# Minibinder substitutions at the interface with uracil-DNA glycosylase

The target was uracil-DNA glycosylase from *Aliivibrio salmonicida*.

Target sequence: MNTSWNDILETEKEKPYYQEMMTYINEARSQGKKIFPKEEDVFTAFSLTPFNNVTVVILGQDPYHGEGQAHGLSFSVLPGVKIPPSLRNMYKELAEDIEGFIPPTHGYLESWAEQGVLLLNTVLTVEESQAHSHAKLGWETFTDSIIEQLNEKKEGIIFLLWGAHAQKKGINIDAMKHSILVAPHPSPLSARRGFFGCQHFSKTNELLREKNLSEINWSSITLD

Starting binder sequence: MSPIERMMELTRNVMRPLQKELQATRRAYAAGSNPDDEADTDEETDEGDTEEERAAAARNDELKAQAQGLLAMIGDLQGVLAILRRMLQ

Structure prediction before any mutation:
């Protein structure tokens, strides 16, 4: 069965709440407000990780709100941008968890997305310098629908749910069909409470092997 | 119908109450967590805990351990289902 993001996204984009949200966002951009990521990057996670290729999901909250940072993938920043604190902690865990992993000098995670890791923020836009400013526009309804489509139509996805927000977002994921890995958020405010040592990157690959699926080369980002 | 299909259904029947308990455990964990702890900042972690903070952390550690145990049990049962599916060819 072939399912595409286009079919799923177009169905959701026809709904009134989505059209009202996009009208607000488009008007704000036309009035000169800086909203991130750029319009052409808002759906990059879906472009880089086709629906049928999704094997792993990592949830983030909303895009980075500094100019030049966000490009449509959770936790990821464009080349040349300072690595954000949570991503730095993800790199620390990777270095302990994955033999041979050396933290790169960049935070650009596209190569993970190209391998089937859906790097999905639950809110897809943000106003410059105003974290969570678009959290109540309708993005949570949109991404609830995305997660439910994955939950219903696929089997054996590995969901990495870091922190309470991601766990709430994923509360209805069917643990009888999918694998759920839970840990505290990688933020410096919570990572020492159990994100460090969670081993989610190697555990993901163990689960993929058990399903006879291709493992994620987490070290692919170390090729500067 | 077939004995294998019957065993698969029995396996699912064991998994369903575990999933309900897992969902409840995960809801309790989320309700007891501080969303401010997820900010992407260079701010250092907490210095010294109050008695109240220690009690809340201990409760959340218990909920995490409980959730991880339930996930492990469900994962083992998913493995059983995978074996049974292969036996059906």

All structures and effects described here were predicted computationally, and none was measured.

## Helix 2 and the acidic loop

The binder substitutions D46E and Q78K together left predicted binding unchanged. In the loop, E46 lost a marginal contact with target R192. On helix 2, K78 lay against target M176 as the glutamine had, keeping hydrogen bonds to the backbone of target A175 and H178. The starting design remained the baseline.

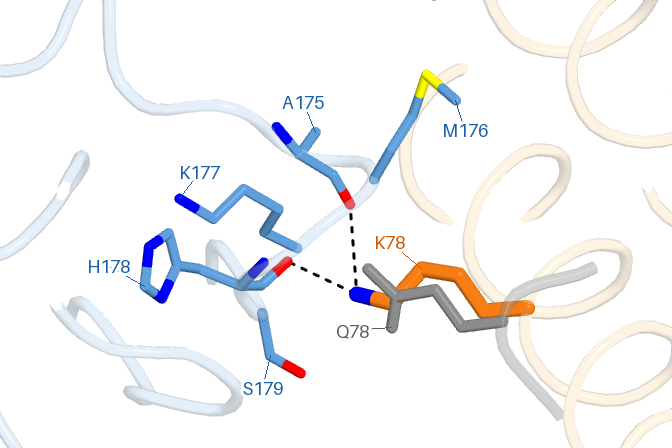
Q78K beside target A175, M176 and H178, with the old side chain gray, the new one orange and target residues blue. Throughout, dashed lines are the polar contacts of just the one model drawn; the text goes by what most predictions agree on, which may be fewer bonds.

The loop variant E38D/A39E/E44D was predicted to impair binding. D38 kept its hydrogen bonds to the target backbone, E39 reached target H132, and D44 formed a salt bridge with target R192. These local gains did not explain the result, although binder Q19, K64 and Q78 lost contacts elsewhere.

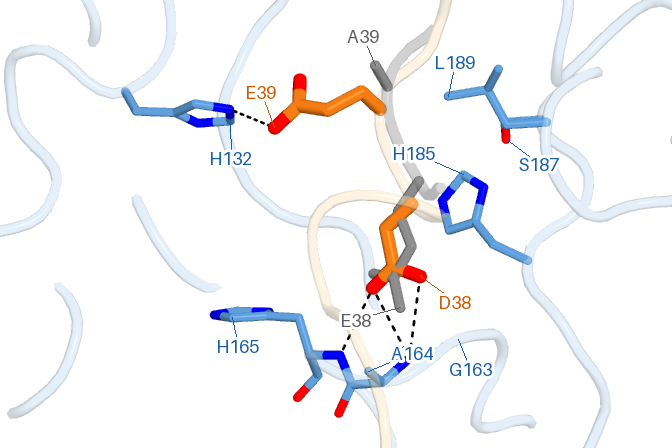
E38D and A39E with target H132, A164, H165 and H185.

A39E alone was predicted to be strongly deleterious. Its backbone still bonded to target S187, but the glutamate added no contact, and binder D37 lost its bond to that serine. Another carboxylate may be poorly accommodated at this point in an already acidic loop.

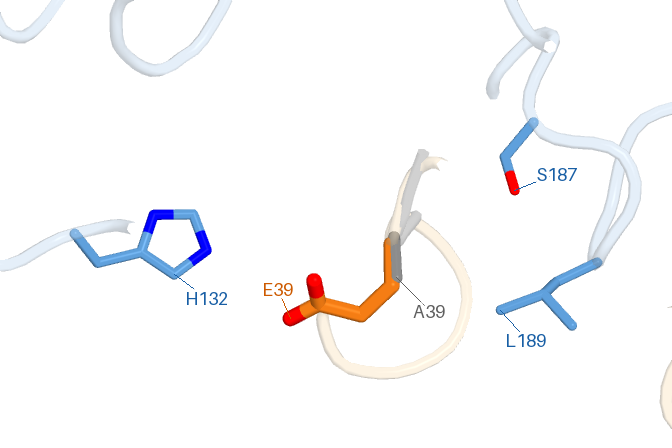
A39E near target H132, S187 and L189.

E44D alone was predicted to be neutral. The glutamate had only grazed target L189, whereas the aspartate paired with target R192. Binder D37 meanwhile lost its salt bridge to target R193, possibly cancelling the gain.

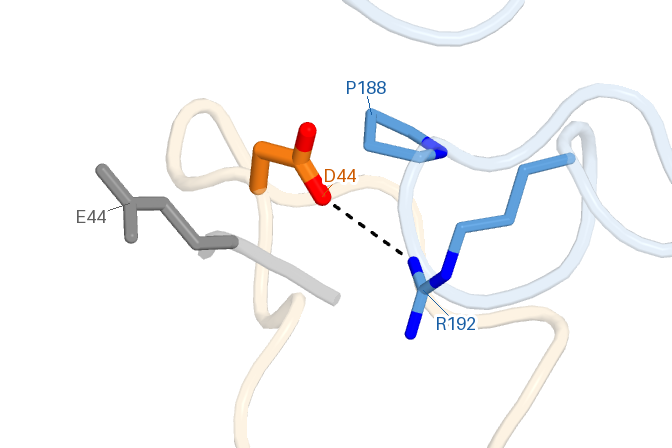
E44D beside target P188 and R192.

Combining M7L, T45E and D46S improved predicted binding, and this variant became the baseline. T45 had rested against target L189; E45 kept that contact and added a salt bridge to target R193 and a main-chain hydrogen bond with target P188. Neither L7 on helix 1 nor S46 touched the target steadily. The new charge pair was a plausible cause, but no substitution was tested separately.

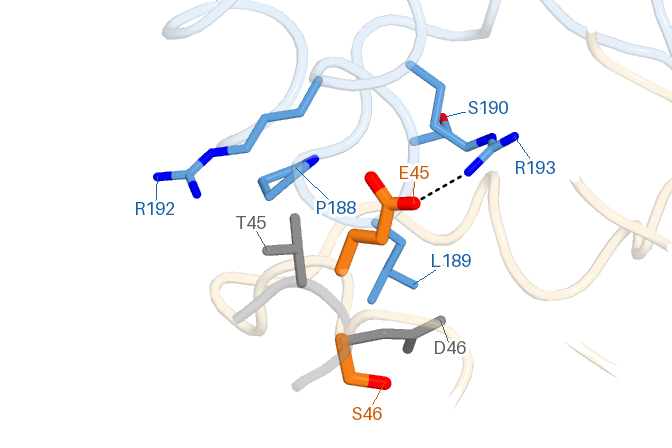
T45E and D46S with target P188, L189, R192 and R193.

D37W with Q78D was predicted to impair binding severely. The backbone of D37 had bonded to target S187 and S190, whereas W37 lay among other target residues, including Q61, V123 and H132. D78 left target A175, M176 and H178 to pair with target K211. The changes at both sites suggested that the binder had shifted.

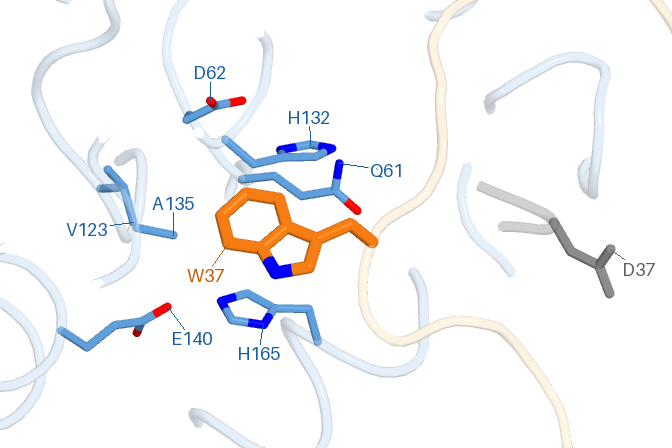
D37W among target Q61, V123, H132 and H165, with the old binder overlaid on the new pose.

I74D sharply reduced predicted binding. The helix 2 isoleucine had packed against target A175, and with aspartate the binder could not be placed reliably. The cost of burying a charge at a nonpolar contact was a likely reason.

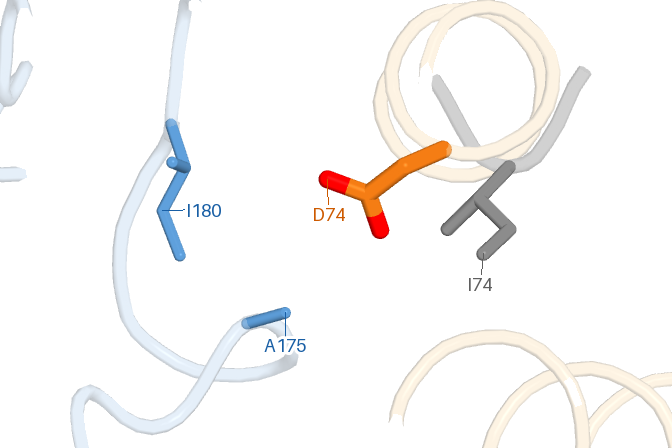
I74D with target A175 and I180, the old binder superimposed on the new pose.

The variant D37E/E38D/D42E was predicted to be strongly deleterious. E37 lost the backbone bond to target S187, and D38 lost contact with target G163 and A164, although E42 added a salt bridge to target K82. Since every charge was preserved, side-chain length probably mattered in this loop.

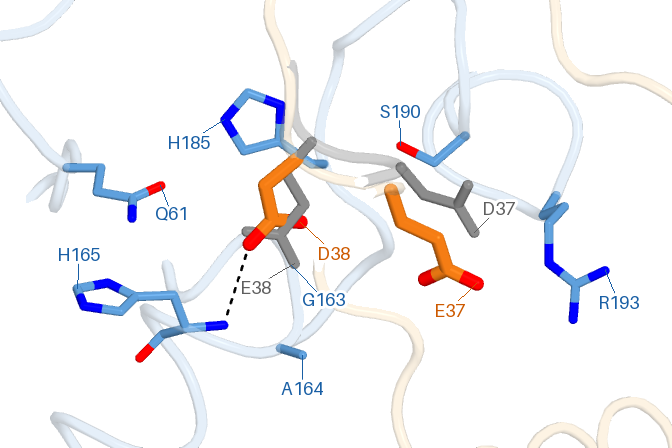
D37E and E38D near target G163, H165, H185 and S190.

## Helix 1 and the other contact regions

With M15Y on helix 1, predicted binding fell steeply. The tyrosine retained the methionine's contact with target M176 and added a hydrogen bond to target D174. However, binder R12 and R16 both lost contact with target M176, suggesting that the ring disturbed its neighbours' packing.

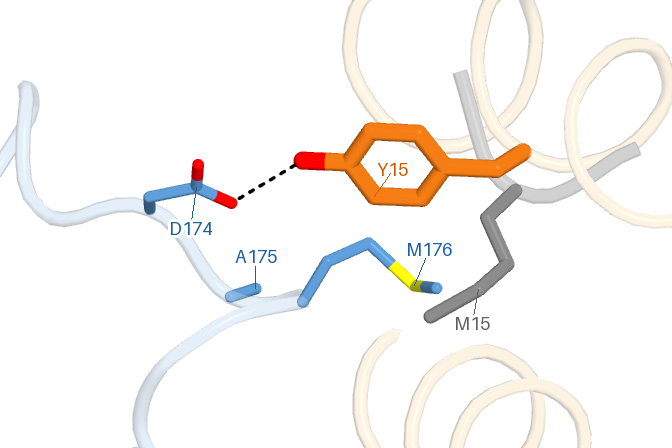
M15Y beside target D174, A175 and M176.

Pairing D40M in the loop with I74Y on helix 2 was predicted to impair binding greatly, and no reliable arrangement of the complex emerged. Methionine could not reproduce the aspartate's hydrogen bonding to target S86, and tyrosine may have been too large beside target A175. Their contributions could not be separated.

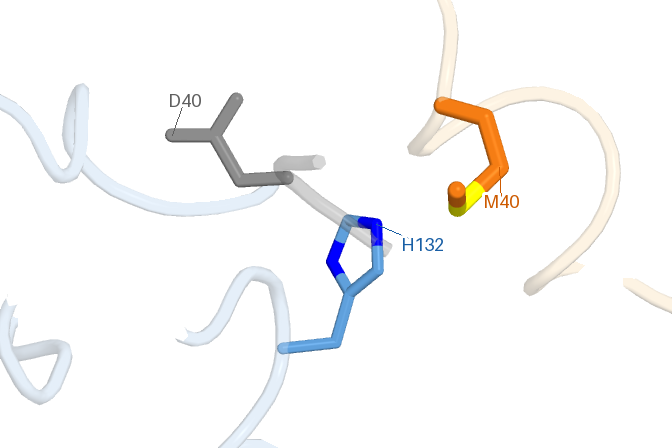
D40M and target H132, with the old binder overlaid on the new pose.

R26M on helix 1 was predicted to be beneficial and was carried into the baseline. The arginine had hydrogen-bonded to the backbone of target Q167 and G170 while touching target I171. Methionine gave up those bonds and packed against target Q167 and I171, so this patch apparently suited a flexible nonpolar chain better than a charged one.

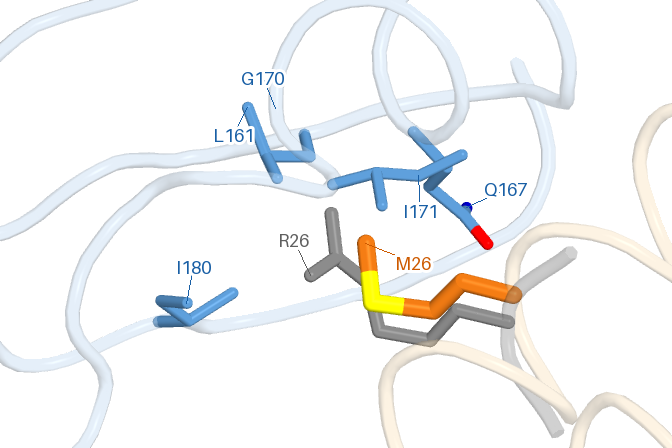
R26M with target Q167, G170 and I171.

Predicted binding was reduced for D37W/E44Y/Q78Y. W37 kept its backbone bond to target S190, but Y44 exchanged the salt bridge with target R192 for packing contacts. Y78 bonded to the backbone of target K177 instead of A175 and H178, and binder E45 also lost contacts. Any of these changes could have contributed.

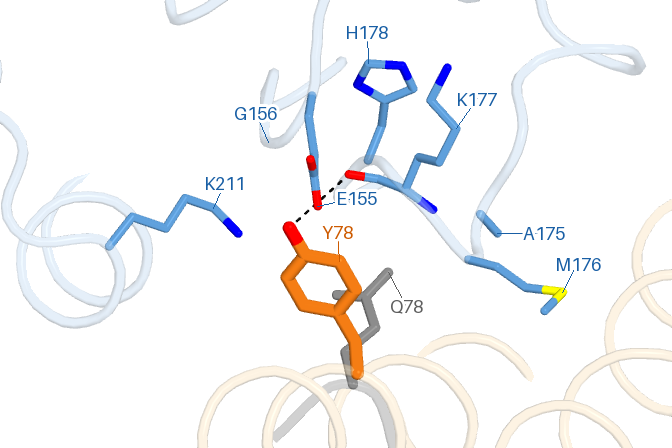
Q78Y near target A175, M176, K177 and H178.

## The helical faces and the loop between them

R16M and Q68I together were predicted to be neutral. M16 touched target M176 as the arginine had. I68 stayed against target V182 but lacked the glutamine's hydrogen bond to its backbone. Neither polar side chain therefore appeared essential.

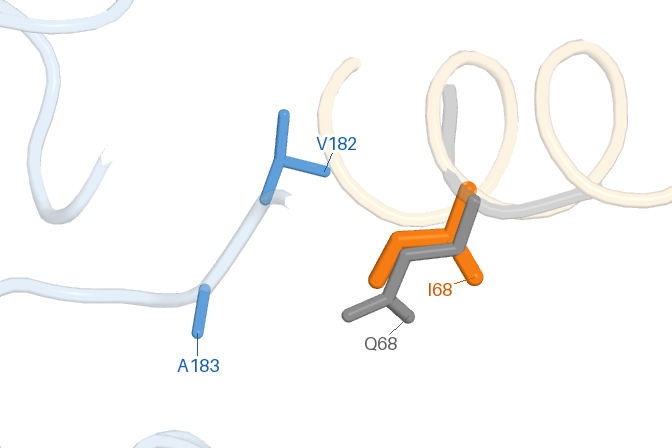
Q68I beside target V182 and A183.

E44Q left predicted binding essentially unchanged. A hydrogen bond replaced the salt bridge to target R192, suggesting that this loop position did not require a charge.

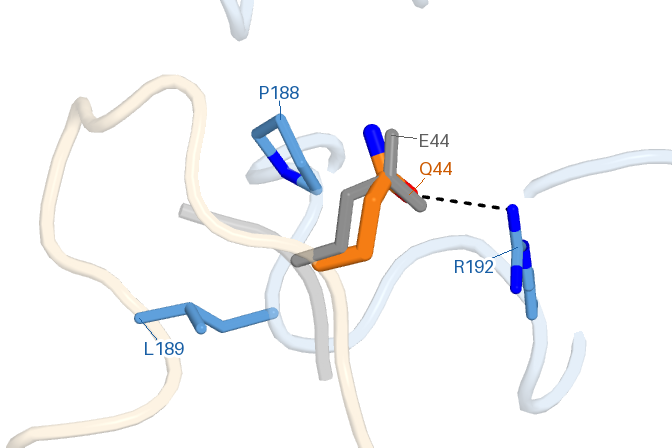
E44Q with target P188, L189 and R192.

The helix 2 pair K64M/Q78K was predicted to improve binding, and both substitutions joined the baseline. K64 had touched target P184 and bonded to the backbone of target R193, whereas M64 lay along the nonpolar target residues V182, A183 and P184. K78 reproduced the glutamine's contacts. Because Q78K had also appeared in a neutral variant, K64M was the likelier contributor, though it was not tested alone.

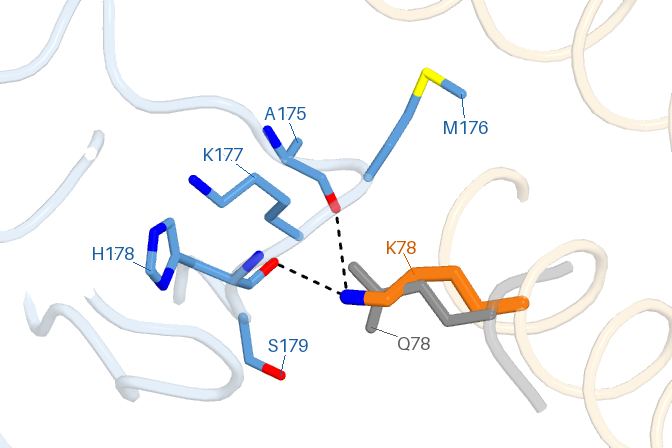
Q78K against target A175, M176 and H178.

R16Y with M64W was predicted to be deleterious. Both rings kept their predecessors' partners, target M176 for Y16 and target V182 to P184 for W64. Binder R12, Q19 and E45 lost contacts while others gained them, so the cause was unclear, though added bulk may have altered the fit.

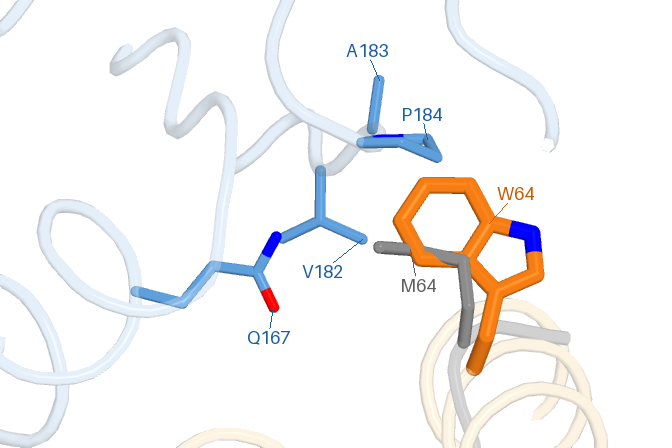
M64W beside target V182, A183 and P184.

For E38H, predicted binding was unchanged, and the baseline was retained. Like the glutamate, histidine touched target G163 and H185 and bonded to the backbone of target A164; it also packed against target A164 and H165. Fit and hydrogen bonding probably mattered more here than negative charge.

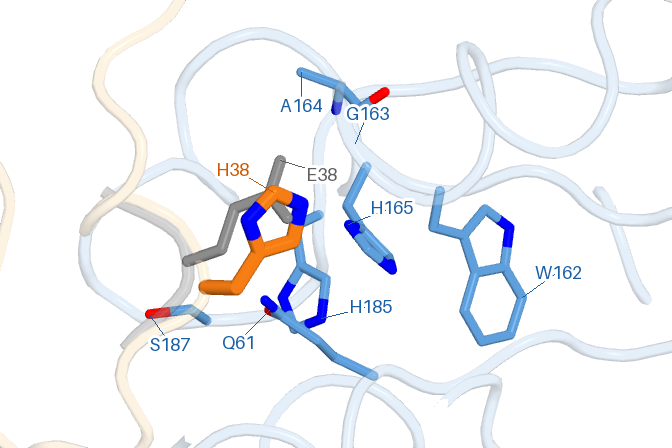
E38H among target G163, A164, H165 and H185.

## The interface as a whole

The best design carried M7L, R26M, T45E, D46S, K64M and Q78K. Its predicted binding was far better than that of the start, and its interface was modelled with confidence.

Final binder sequence: MSPIERLMELTRNVMRPLQKELQATMRAYAAGSNPDDEADTDEEESEGDTEEERAAAARNDELMAQAQGLLAMIGDLKGVLAILRRMLQ

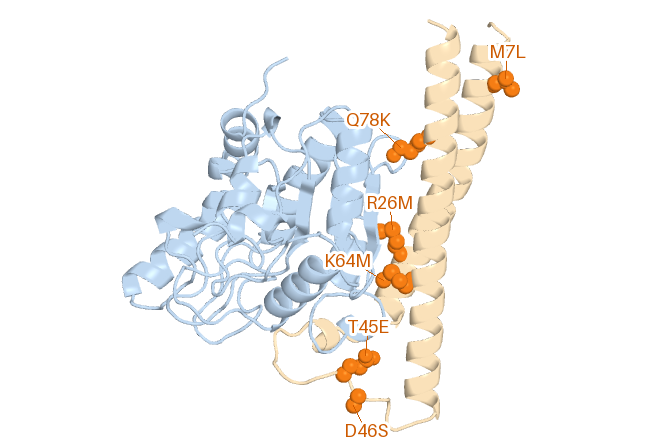
The final complex, with the target pale blue, the binder pale orange and side chains that differ from the start as orange spheres.

On the helices, the predictions favored nonpolar, non-aromatic side chains at several sites: methionine at binder position 26 against target Q167 and I171, isoleucine at 74 against target A175, and probably methionine at 64 along target V182 to P184. Binder R12, M15 and R16 gathered around target M176, while either glutamine or lysine at 78 could donate hydrogen bonds to the nearby target backbone.

In the loop, the favored design kept alanine at 39, backbone bonds from D37 to target S187 and S190, and acidic residues at 40, 42 and 45 facing target S86, R88 and R193, respectively. Position 38 accepted glutamate or histidine, and 44 accepted glutamate, aspartate or glutamine.

The predictions argued most directly against glutamate at binder position 39, aspartate at 74 and tyrosine at 15. Aromatic residues at 16, 37, 44, 64, 74 and 78 were disfavored in combinations, as was changing the lengths of the acids at 37, 38 and 42 together. An extra hydrogen bond or salt bridge did not ensure better predicted binding, particularly when other contacts were lost.